Engineer: The DUF3343 domain-containing protein, from Bacteria, offers a binder an awkward mix. A helix presents Ile16 and Ile23 among the positive charges of Arg13, Lys20 and Lys24, and a strand beside it runs Leu30, Ile31, Ile32, Pro33. A binder has to cover the greasy residues without leaving the charges unanswered. The starting point is an antibody Fv.
Target sequence: MESNVLYLFKNTRAVILAQKSIIKLNLKCLIIPVPRTISSECGMCIETKKSNEELIDKTLDELGIYYHKK
Starting heavy-chain and light-chain sequences: VH: QVQLVQSGAEVKETGESLNISCKVSGNISIYDWISWVRQMPGNGLEWMGRINPYDGDTNYRPSFQGHVTISADKSTSTAYLQWRSLKASDTAMYYCARGDPLFLPGSTFVIGLDIWGQGTMVTVSS VL: EIVMTQSPLTLPVTPGAPASISCRSSQSLLDSFGLNFLDWYLQKPGQSPQLLIYLASIRESGVPDRFSGSGSGTDFTLKISRVEAEDVGVYYCMQSLNGPDFGQGTRLEIK

The predicted pose of the binder on its target:
Amino acid sequence: MESNVLYLFKNTRAVILAQKSIIKLNLKCLIIPVPRTISSECGMCIETKKSNEELIDKTLDELGIYYHKK
Amino acid sequence: QVQLVQSGAEVKETGESLNISCKVSGNISIYDWISWVRQMPGNGLEWMGRINPYDGDTNYRPSFQGHVTISADKSTSTAYLQWRSLKASDTAMYYCARGDPLFLPGSTFVIGLDIWGQGTMVTVSS
Amino acid sequence: EIVMTQSPLTLPVTPGAPASISCRSSQSLLDSFGLNFLDWYLQKPGQSPQLLIYLASIRESGVPDRFSGSGSGTDFTLKISRVEAEDVGVYYCMQSLNGPDFGQGTRLEIK
Repeated sequence: MESNVLYLFKNTRAVILAQKSIIKLNLKCLIIPVPRTISSECGMCIETKKSNEELIDKTLDELGIYYHKK
Repeated sequence: QVQLVQSGAEVKETGESLNISCKVSGNISIYDWISWVRQMPGNGLEWMGRINPYDGDTNYRPSFQGHVTISADKSTSTAYLQWRSLKASDTAMYYCARGDPLFLPGSTFVIGLDIWGQGTMVTVSS
Repeated sequence: EIVMTQSPLTLPVTPGAPASISCRSSQSLLDSFGLNFLDWYLQKPGQSPQLLIYLASIRESGVPDRFSGSGSGTDFTLKISRVEAEDVGVYYCMQSLNGPDFGQGTRLEIK
């Protein structure tokens, strides 16, 4: 059974920049609305497979893109 | 770092066929798209179509569909723009450009043509 | 097909002065997620076009911060806060929502 991780960002610009960097790693991801179980505020986050977590974390850290995972 | 290197200038006559190329050097994503853009002498830019070189998915501006063929060879990371029979009105500068996908629920868009080839001048005489 | 209309078509500017270019689309470029699918490009004399702004307001890496994009729906603006000699060229907007269309271009000239 595959599990997913969500990457949360401070604004839409950060979400867009993050997806661009993830795509360059040839990793699948999807921009989705933040689930209401996590926040009642409008916003977008990135959904991806948990197996991608290590490479994505390294890349976002190197780019200085702040994120939270759920 | 990614670069797009296009084939050299062409001088042709009406009715001849032509195949021009756009080779991607460097690490391109399997999700990237290559667009072709025409610029007729003294005129603005005109998007012709695009291809994902990895899976061959292709979109055309309707006015170019049937007049040109867009193709790619993923083993060489090269996109092609082809004419079966050139017209004098095909005289133009032709650019290739890379665009990133944006994956949203139910839709995929191509945003920002961020890397451009140097252009291929095609001159067609009658 | 979405008709993209730029104004002005020619923009003479004194060095150091601000410049503003308008782009209007015949259909809304705003999607259901609140993103505006509008790019700005600059083609300097004798060069390939280069991306300045995408998604209406996101500046491409390496583009000076004197360039900014704004607008939503059908009306968009590119602003240059202080024009420099290297900014000379033709500026194009492009919609990226549905089978891209370019505007007709705005030629920025130093006077």

Analyst: Number each chain sequentially from its first residue. And keep in mind that all the structures and binding outcomes we discuss are computed; none is measured.

Engineer: Start with heavy-chain Ser29Val/Ile30Tyr plus light-chain Leu55Ser. Ser29 hydrogen-bonds to the backbone of target Ile23 and to Asn26, and packs against Ile23. Ile30 bonds to Asn26 through its own backbone and packs there, while light-chain Leu55 covers target Ile16. Does this make the binder stickier?

Analyst: No, it is predicted to be far less sticky, so the starting design remains the template. The model finds no docking arrangement it trusts. Valine cannot replace serine's side-chain hydrogen bonds, and serine covers less greasy surface than leucine, but the three mutations cannot be separated.

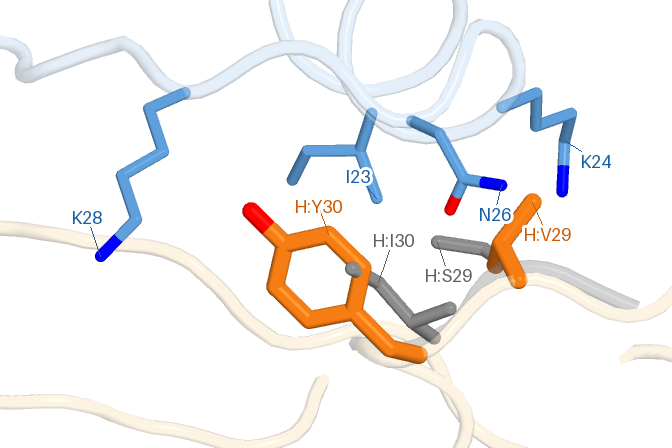
Heavy-chain Ser29Val and Ile30Tyr near target Ile23, Lys24, Asn26 and Lys28, with old side chains in gray, new ones in orange and target residues in blue. Dashes in these pictures mark polar contacts in a single prediction; only those that persist from model to model count as bonds in the text.

Engineer: Next, heavy-chain Ser29Ala/Asp114Asn. Ser29 has the contacts you just heard, and Asp114 only grazes target Lys20. Is binding diminished?

Analyst: Yes, diminished, by prediction, and the template stays. Ala29 merely brushes Asn26, and Asn114 still grazes Lys20. Losing the serine hydroxyl probably hurts, though Asp114Asn also removes a negative charge and may contribute.

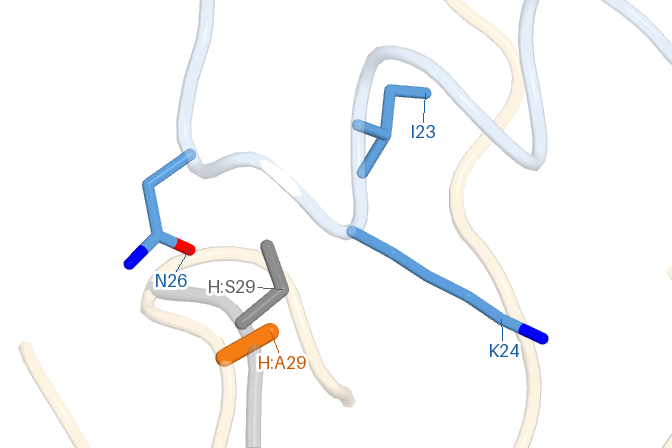
Heavy-chain Ser29Ala near target Ile23, Lys24 and Asn26.

Engineer: Heavy-chain Asp100Glu, alone. Asp100 forms a salt bridge with target Lys20. Which direction does binding move?

Analyst: Upward, in the predictions, and this variant becomes the template. Glu100 keeps the salt bridge, and heavy-chain Arg98 no longer sits close to the like-charged Lys24. Glutamate has the same charge on a longer side chain, which may suit this lysine-rich patch better.

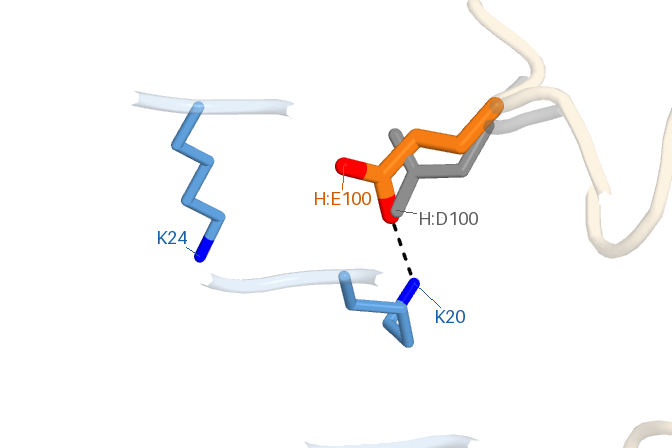
Heavy-chain Asp100Glu near target Lys20 and Lys24.

Engineer: Now heavy-chain Leu102His. Leu102 packs against target Ile16 and Ile31. How should this variant be ranked?

Analyst: Far below the template in predicted binding, so it is dropped. No reliable pose emerges. Histidine is more polar than leucine, a likely poor match for two isoleucines.

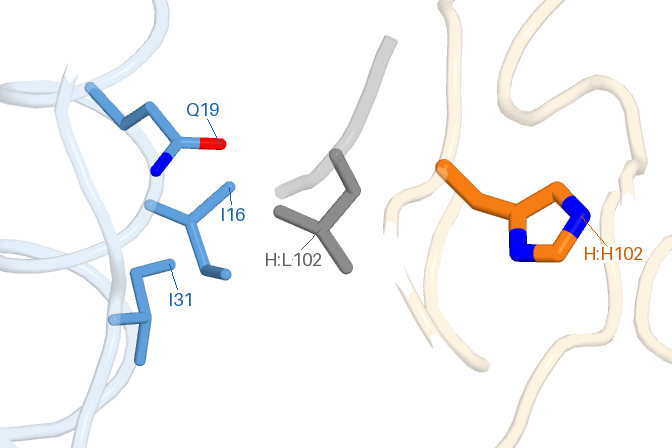
Heavy-chain Leu102His, laid onto the earlier design's pose, near target Ile16, Gln19 and Ile31.

Engineer: Consider heavy-chain Ser29Gln with light-chain Leu35Ile/Ile58Glu. Ser29 still bonds to Ile23 and Asn26, light-chain Leu35 packs on target Met44, and light-chain Ile58 covers Arg13 and Ile16. Would this make the binder better?

Analyst: Probably not; it is predicted to be much worse, and the template holds. Gln29 packs only on Asn26, and Ile35 shifts to Ile16. Glu58 gains a salt bridge with Arg13 but gives up Ile16, while heavy-chain Leu102 loses Ile31. The new salt bridge apparently does not repay the lost contacts, though no single mutation can be blamed.

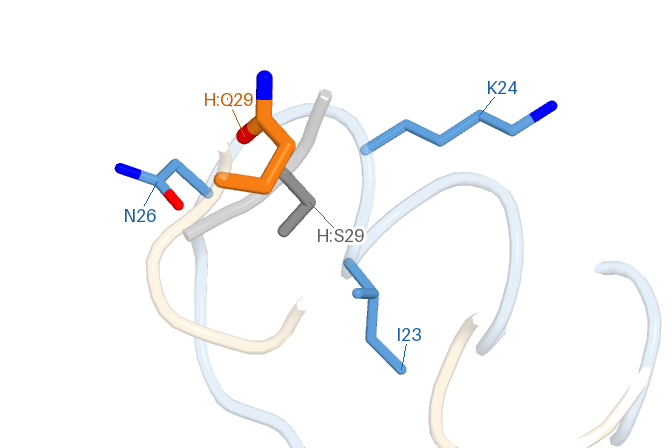
Heavy-chain Ser29Gln near target Ile23, Lys24 and Asn26.

Engineer: Heavy-chain Asp114Tyr, then. In the current template, Asp114 has no steady contact with the target. Does the change strengthen or weaken the complex?

Analyst: It weakens it greatly, by prediction, and is not kept. Tyr114 only skims Lys24. Glu100 gains packing on Lys20 and a salt bridge with Lys24, while heavy-chain Phe103 stops packing on Gln19. These contacts do not explain so large a drop; losing a negative charge near lysines is one possibility.

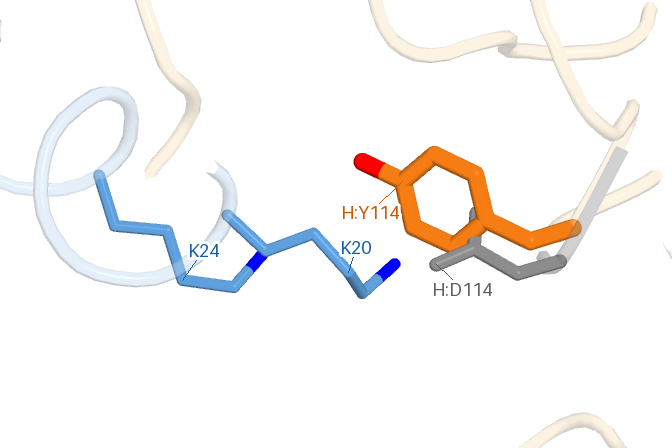
Heavy-chain Asp114Tyr near target Lys20 and Lys24.

Engineer: Heavy-chain Leu104Arg with light-chain Phe33His/Arg59Lys. Leu104 packs on target Ile31, light-chain Phe33 on target Pro33, and Arg59 just grazes Arg13. Is it stickier?

Analyst: No, far less sticky in the predictions, so the template is unchanged. The docking can no longer be placed with confidence. Two greasy side chains become charged or more polar, a plausible cause, but the mutations are not tested apart.

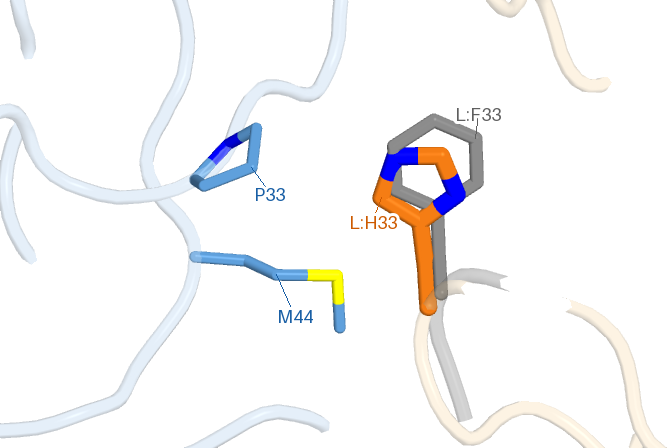
Light-chain Phe33His, laid onto the earlier design's pose, near target Pro33 and Met44.

Engineer: Back to heavy-chain Leu102, which still covers Ile16 and Ile31, this time as Leu102Gln. Is binding diminished?

Analyst: Yes, the computed drop is large, and the variant is set aside. Again the model cannot settle on a pose. Glutamine is fairly close to leucine in size but polar, so polarity is the likely problem, as with histidine.

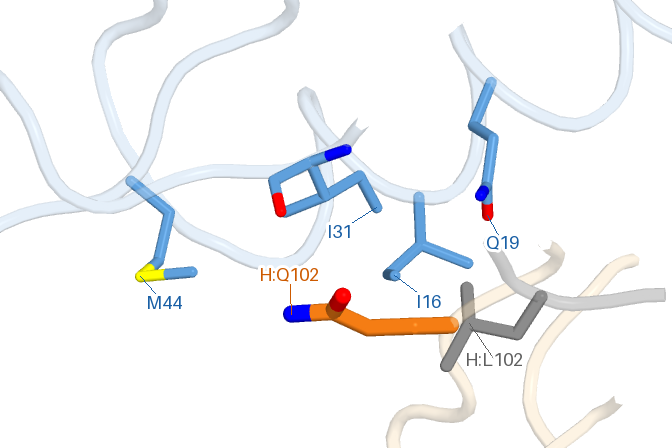
Heavy-chain Leu102Gln near target Ile16, Gln19, Ile31 and Met44.

Engineer: Light-chain Ile58Arg, by itself. Ile58 packs on target Arg13 and Ile16. Which way does binding move?

Analyst: Sharply downward, by prediction; the template stands. No dependable pose survives. Arginine puts a positive charge where a greasy side chain met Ile16, and beside Arg13 at that.

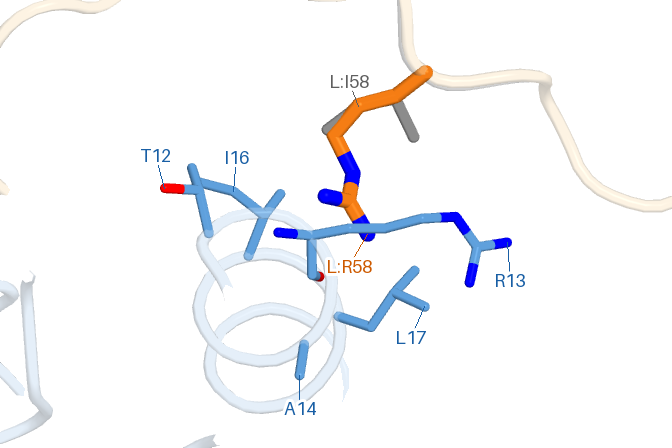
Light-chain Ile58Arg, laid onto the earlier design's pose, near target Thr12, Arg13, Ala14, Ile16 and Leu17.

Engineer: Heavy-chain Pro105Arg with light-chain Pro100Ala. Heavy-chain Pro105 packs on target Leu30; light-chain Pro100 has no steady contact. Where does this variant rank?

Analyst: Above the template in predicted binding, and it takes over as the template. Arg105 packs on Leu30 and Ile32 and pairs backbone to backbone with Ile31. Light-chain Phe33 also reaches Ile31 and Ile32, while heavy-chain Phe103 loses Lys28. Arginine's longer side chain may help it cover more of the strand, but the pair is never split, so Pro100Ala could matter too.

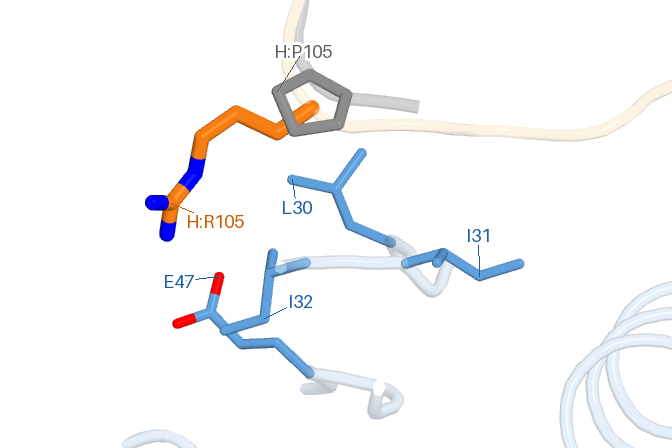
Heavy-chain Pro105Arg near target Leu30, Ile31, Ile32 and Glu47.

Engineer: Heavy-chain Leu104Phe, alone. Leu104 packs on target Ile31. Would this make the binder better?

Analyst: Probably not; it is predicted to be far worse, and the template remains. The pose becomes unreliable. Phenylalanine is also greasy, so its larger size may be what this background cannot fit.

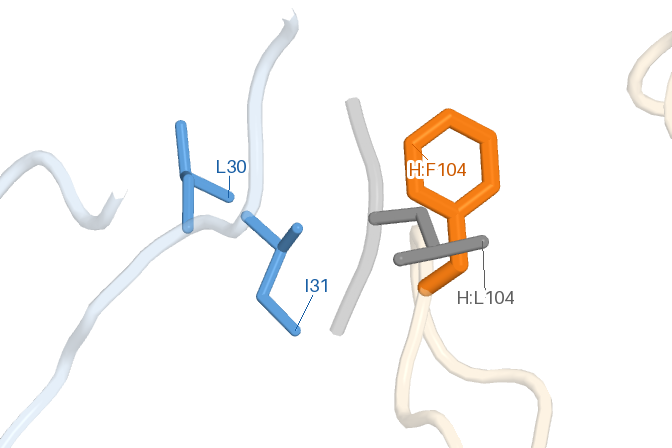
Heavy-chain Leu104Phe near target Leu30 and Ile31.

Engineer: Heavy-chain Tyr31Asp with light-chain Leu55Ala. Tyr31 packs on target Ile23, Asn26 and Leu27, and Leu55 on Ile16. Does this strengthen or weaken the complex?

Analyst: It weakens it, by a large predicted margin, and the template is kept. No trustworthy pose remains. Both replacements are smaller, and aspartate loses the aromatic ring, so reduced coverage is a fair inference for the pair.

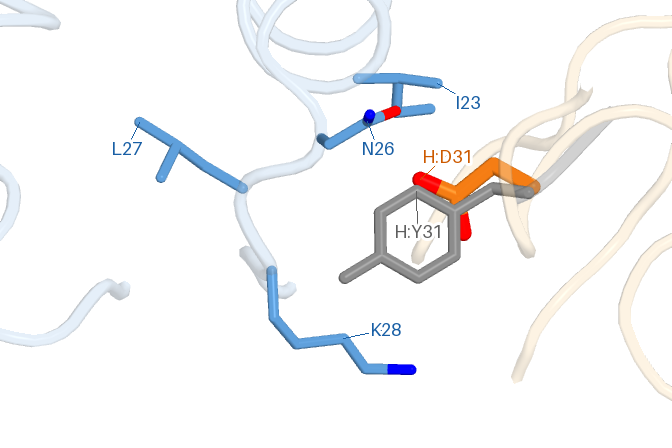
Heavy-chain Tyr31Asp, laid onto the earlier design's pose, near target Ile23, Asn26, Leu27 and Lys28.

Engineer: Heavy-chain Glu100Asp/Leu104Met with light-chain Tyr54Trp. Glu100 holds the salt bridge with Lys20, Leu104 packs on Ile31, and light-chain Tyr54 lightly touches Ile16, Leu17 and Lys20. Is the result stickier?

Analyst: No, it is predicted to be much less sticky, and the template carries on. The pose is lost. Returning to the shorter acid may contribute, since Asp100Glu alone helps earlier, but the other two changes are just as open to suspicion.

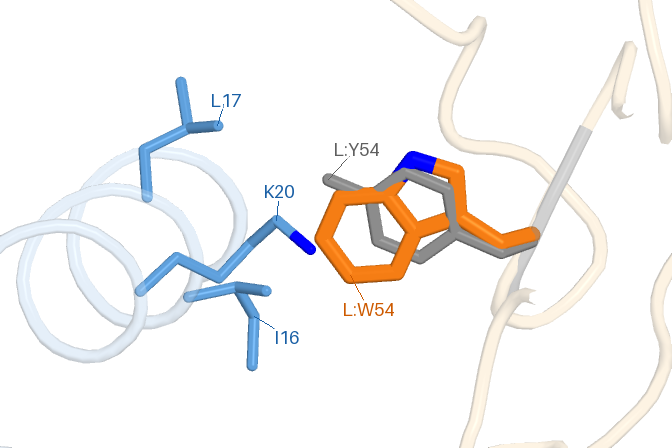
Light-chain Tyr54Trp, laid onto the earlier design's pose, near target Ile16, Leu17 and Lys20.

Engineer: Heavy-chain Tyr54Asn/Leu104Phe with light-chain Asp31Asn. Leu104 packs on Ile31; heavy-chain Tyr54 and light-chain Asp31 have no steady target contact. Is binding diminished?

Analyst: No; it is enhanced in the predictions, and this variant becomes the template. Phe104 packs on Ile31, and heavy-chain Phe103 regains Lys28 but loses packing on Gln19, while Leu102 lets go of Ile31. Phe104 alone fares far worse on the same background, so its companions seem to matter. The contacts do not show how, or which one.

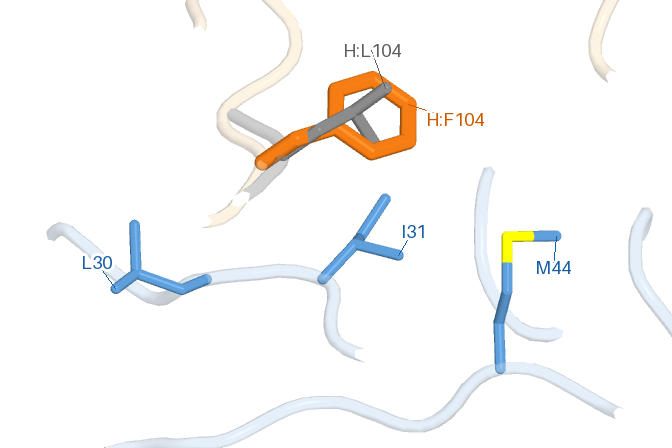
Heavy-chain Leu104Phe near target Leu30, Ile31 and Met44.

Engineer: Heavy-chain Tyr31Lys/Leu102Ala/Arg105His. Tyr31 packs on Ile23, Asn26, Leu27 and Lys28, and Leu102 on Ile16. Arg105 pairs with the Ile31 backbone, packs on Ile32 and forms a salt bridge with Glu47. Which direction does binding move?

Analyst: Steeply downward, by prediction, so the template is retained. No pose can be relied on. Lysine adds positive charge near Lys28 and alanine covers less than leucine, either of which could hurt; the three are not separable.

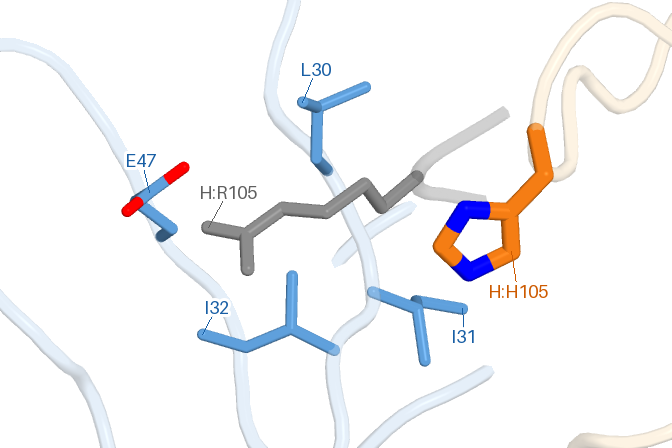
Heavy-chain Arg105His, laid onto the earlier design's pose, near target Leu30, Ile31, Ile32 and Glu47.

Engineer: So which design finishes on top?

Analyst: The variant with heavy-chain Tyr54Asn/Leu104Phe and light-chain Asp31Asn, which also carries heavy-chain Asp100Glu/Pro105Arg and light-chain Pro100Ala. It is predicted to bind far better than the starting design.
Final heavy-chain and light-chain sequences: VH: QVQLVQSGAEVKETGESLNISCKVSGNISIYDWISWVRQMPGNGLEWMGRINPNDGDTNYRPSFQGHVTISADKSTSTAYLQWRSLKASDTAMYYCARGEPLFFRGSTFVIGLDIWGQGTMVTVSS VL: EIVMTQSPLTLPVTPGAPASISCRSSQSLLNSFGLNFLDWYLQKPGQSPQLLIYLASIRESGVPDRFSGSGSGTDFTLKISRVEAEDVGVYYCMQSLNGADFGQGTRLEIK

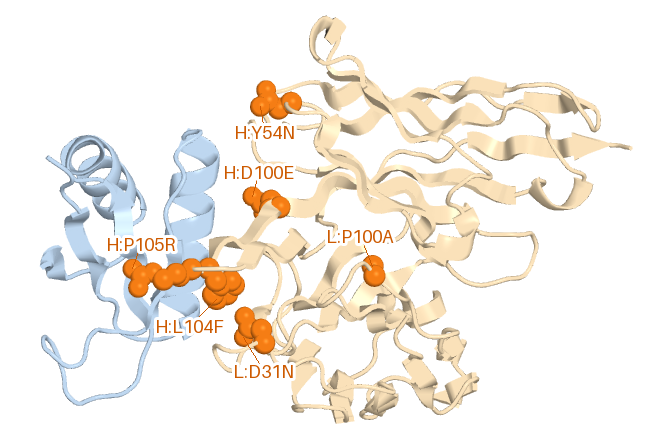
The whole final complex, with the target in pale blue, the binder in pale orange and the side chains that differ from the start as orange spheres.

Engineer: What does this target want from a binder?

Analyst: The predictions favor a greasy core with well-placed charges around it. The clearest position is heavy-chain 102, which wants leucine against Ile16: histidine and glutamine each fail alone. Light-chain 58 wants a greasy residue too, since arginine fails alone and glutamate fails in company. Light-chain Phe33 and Leu55 also cover greasy surface, though their replacements are tested only in groups.

At heavy-chain 100, favor glutamate over aspartate to meet Lys20. Heavy-chain Arg105 looks useful for reaching the strand and Glu47, with less certainty because it arrives with another mutation. Keep heavy-chain Ser29, small and able to hydrogen-bond, and aromatic Tyr31 near Ile23 and Asn26; every variant that changes either one does worse, always alongside other changes.

Treat heavy-chain 104 with care: phenylalanine is favored only with its companions. Avoid polar or charged side chains facing the isoleucines, and avoid tyrosine at heavy-chain 114, even though the aspartate there has little direct contact.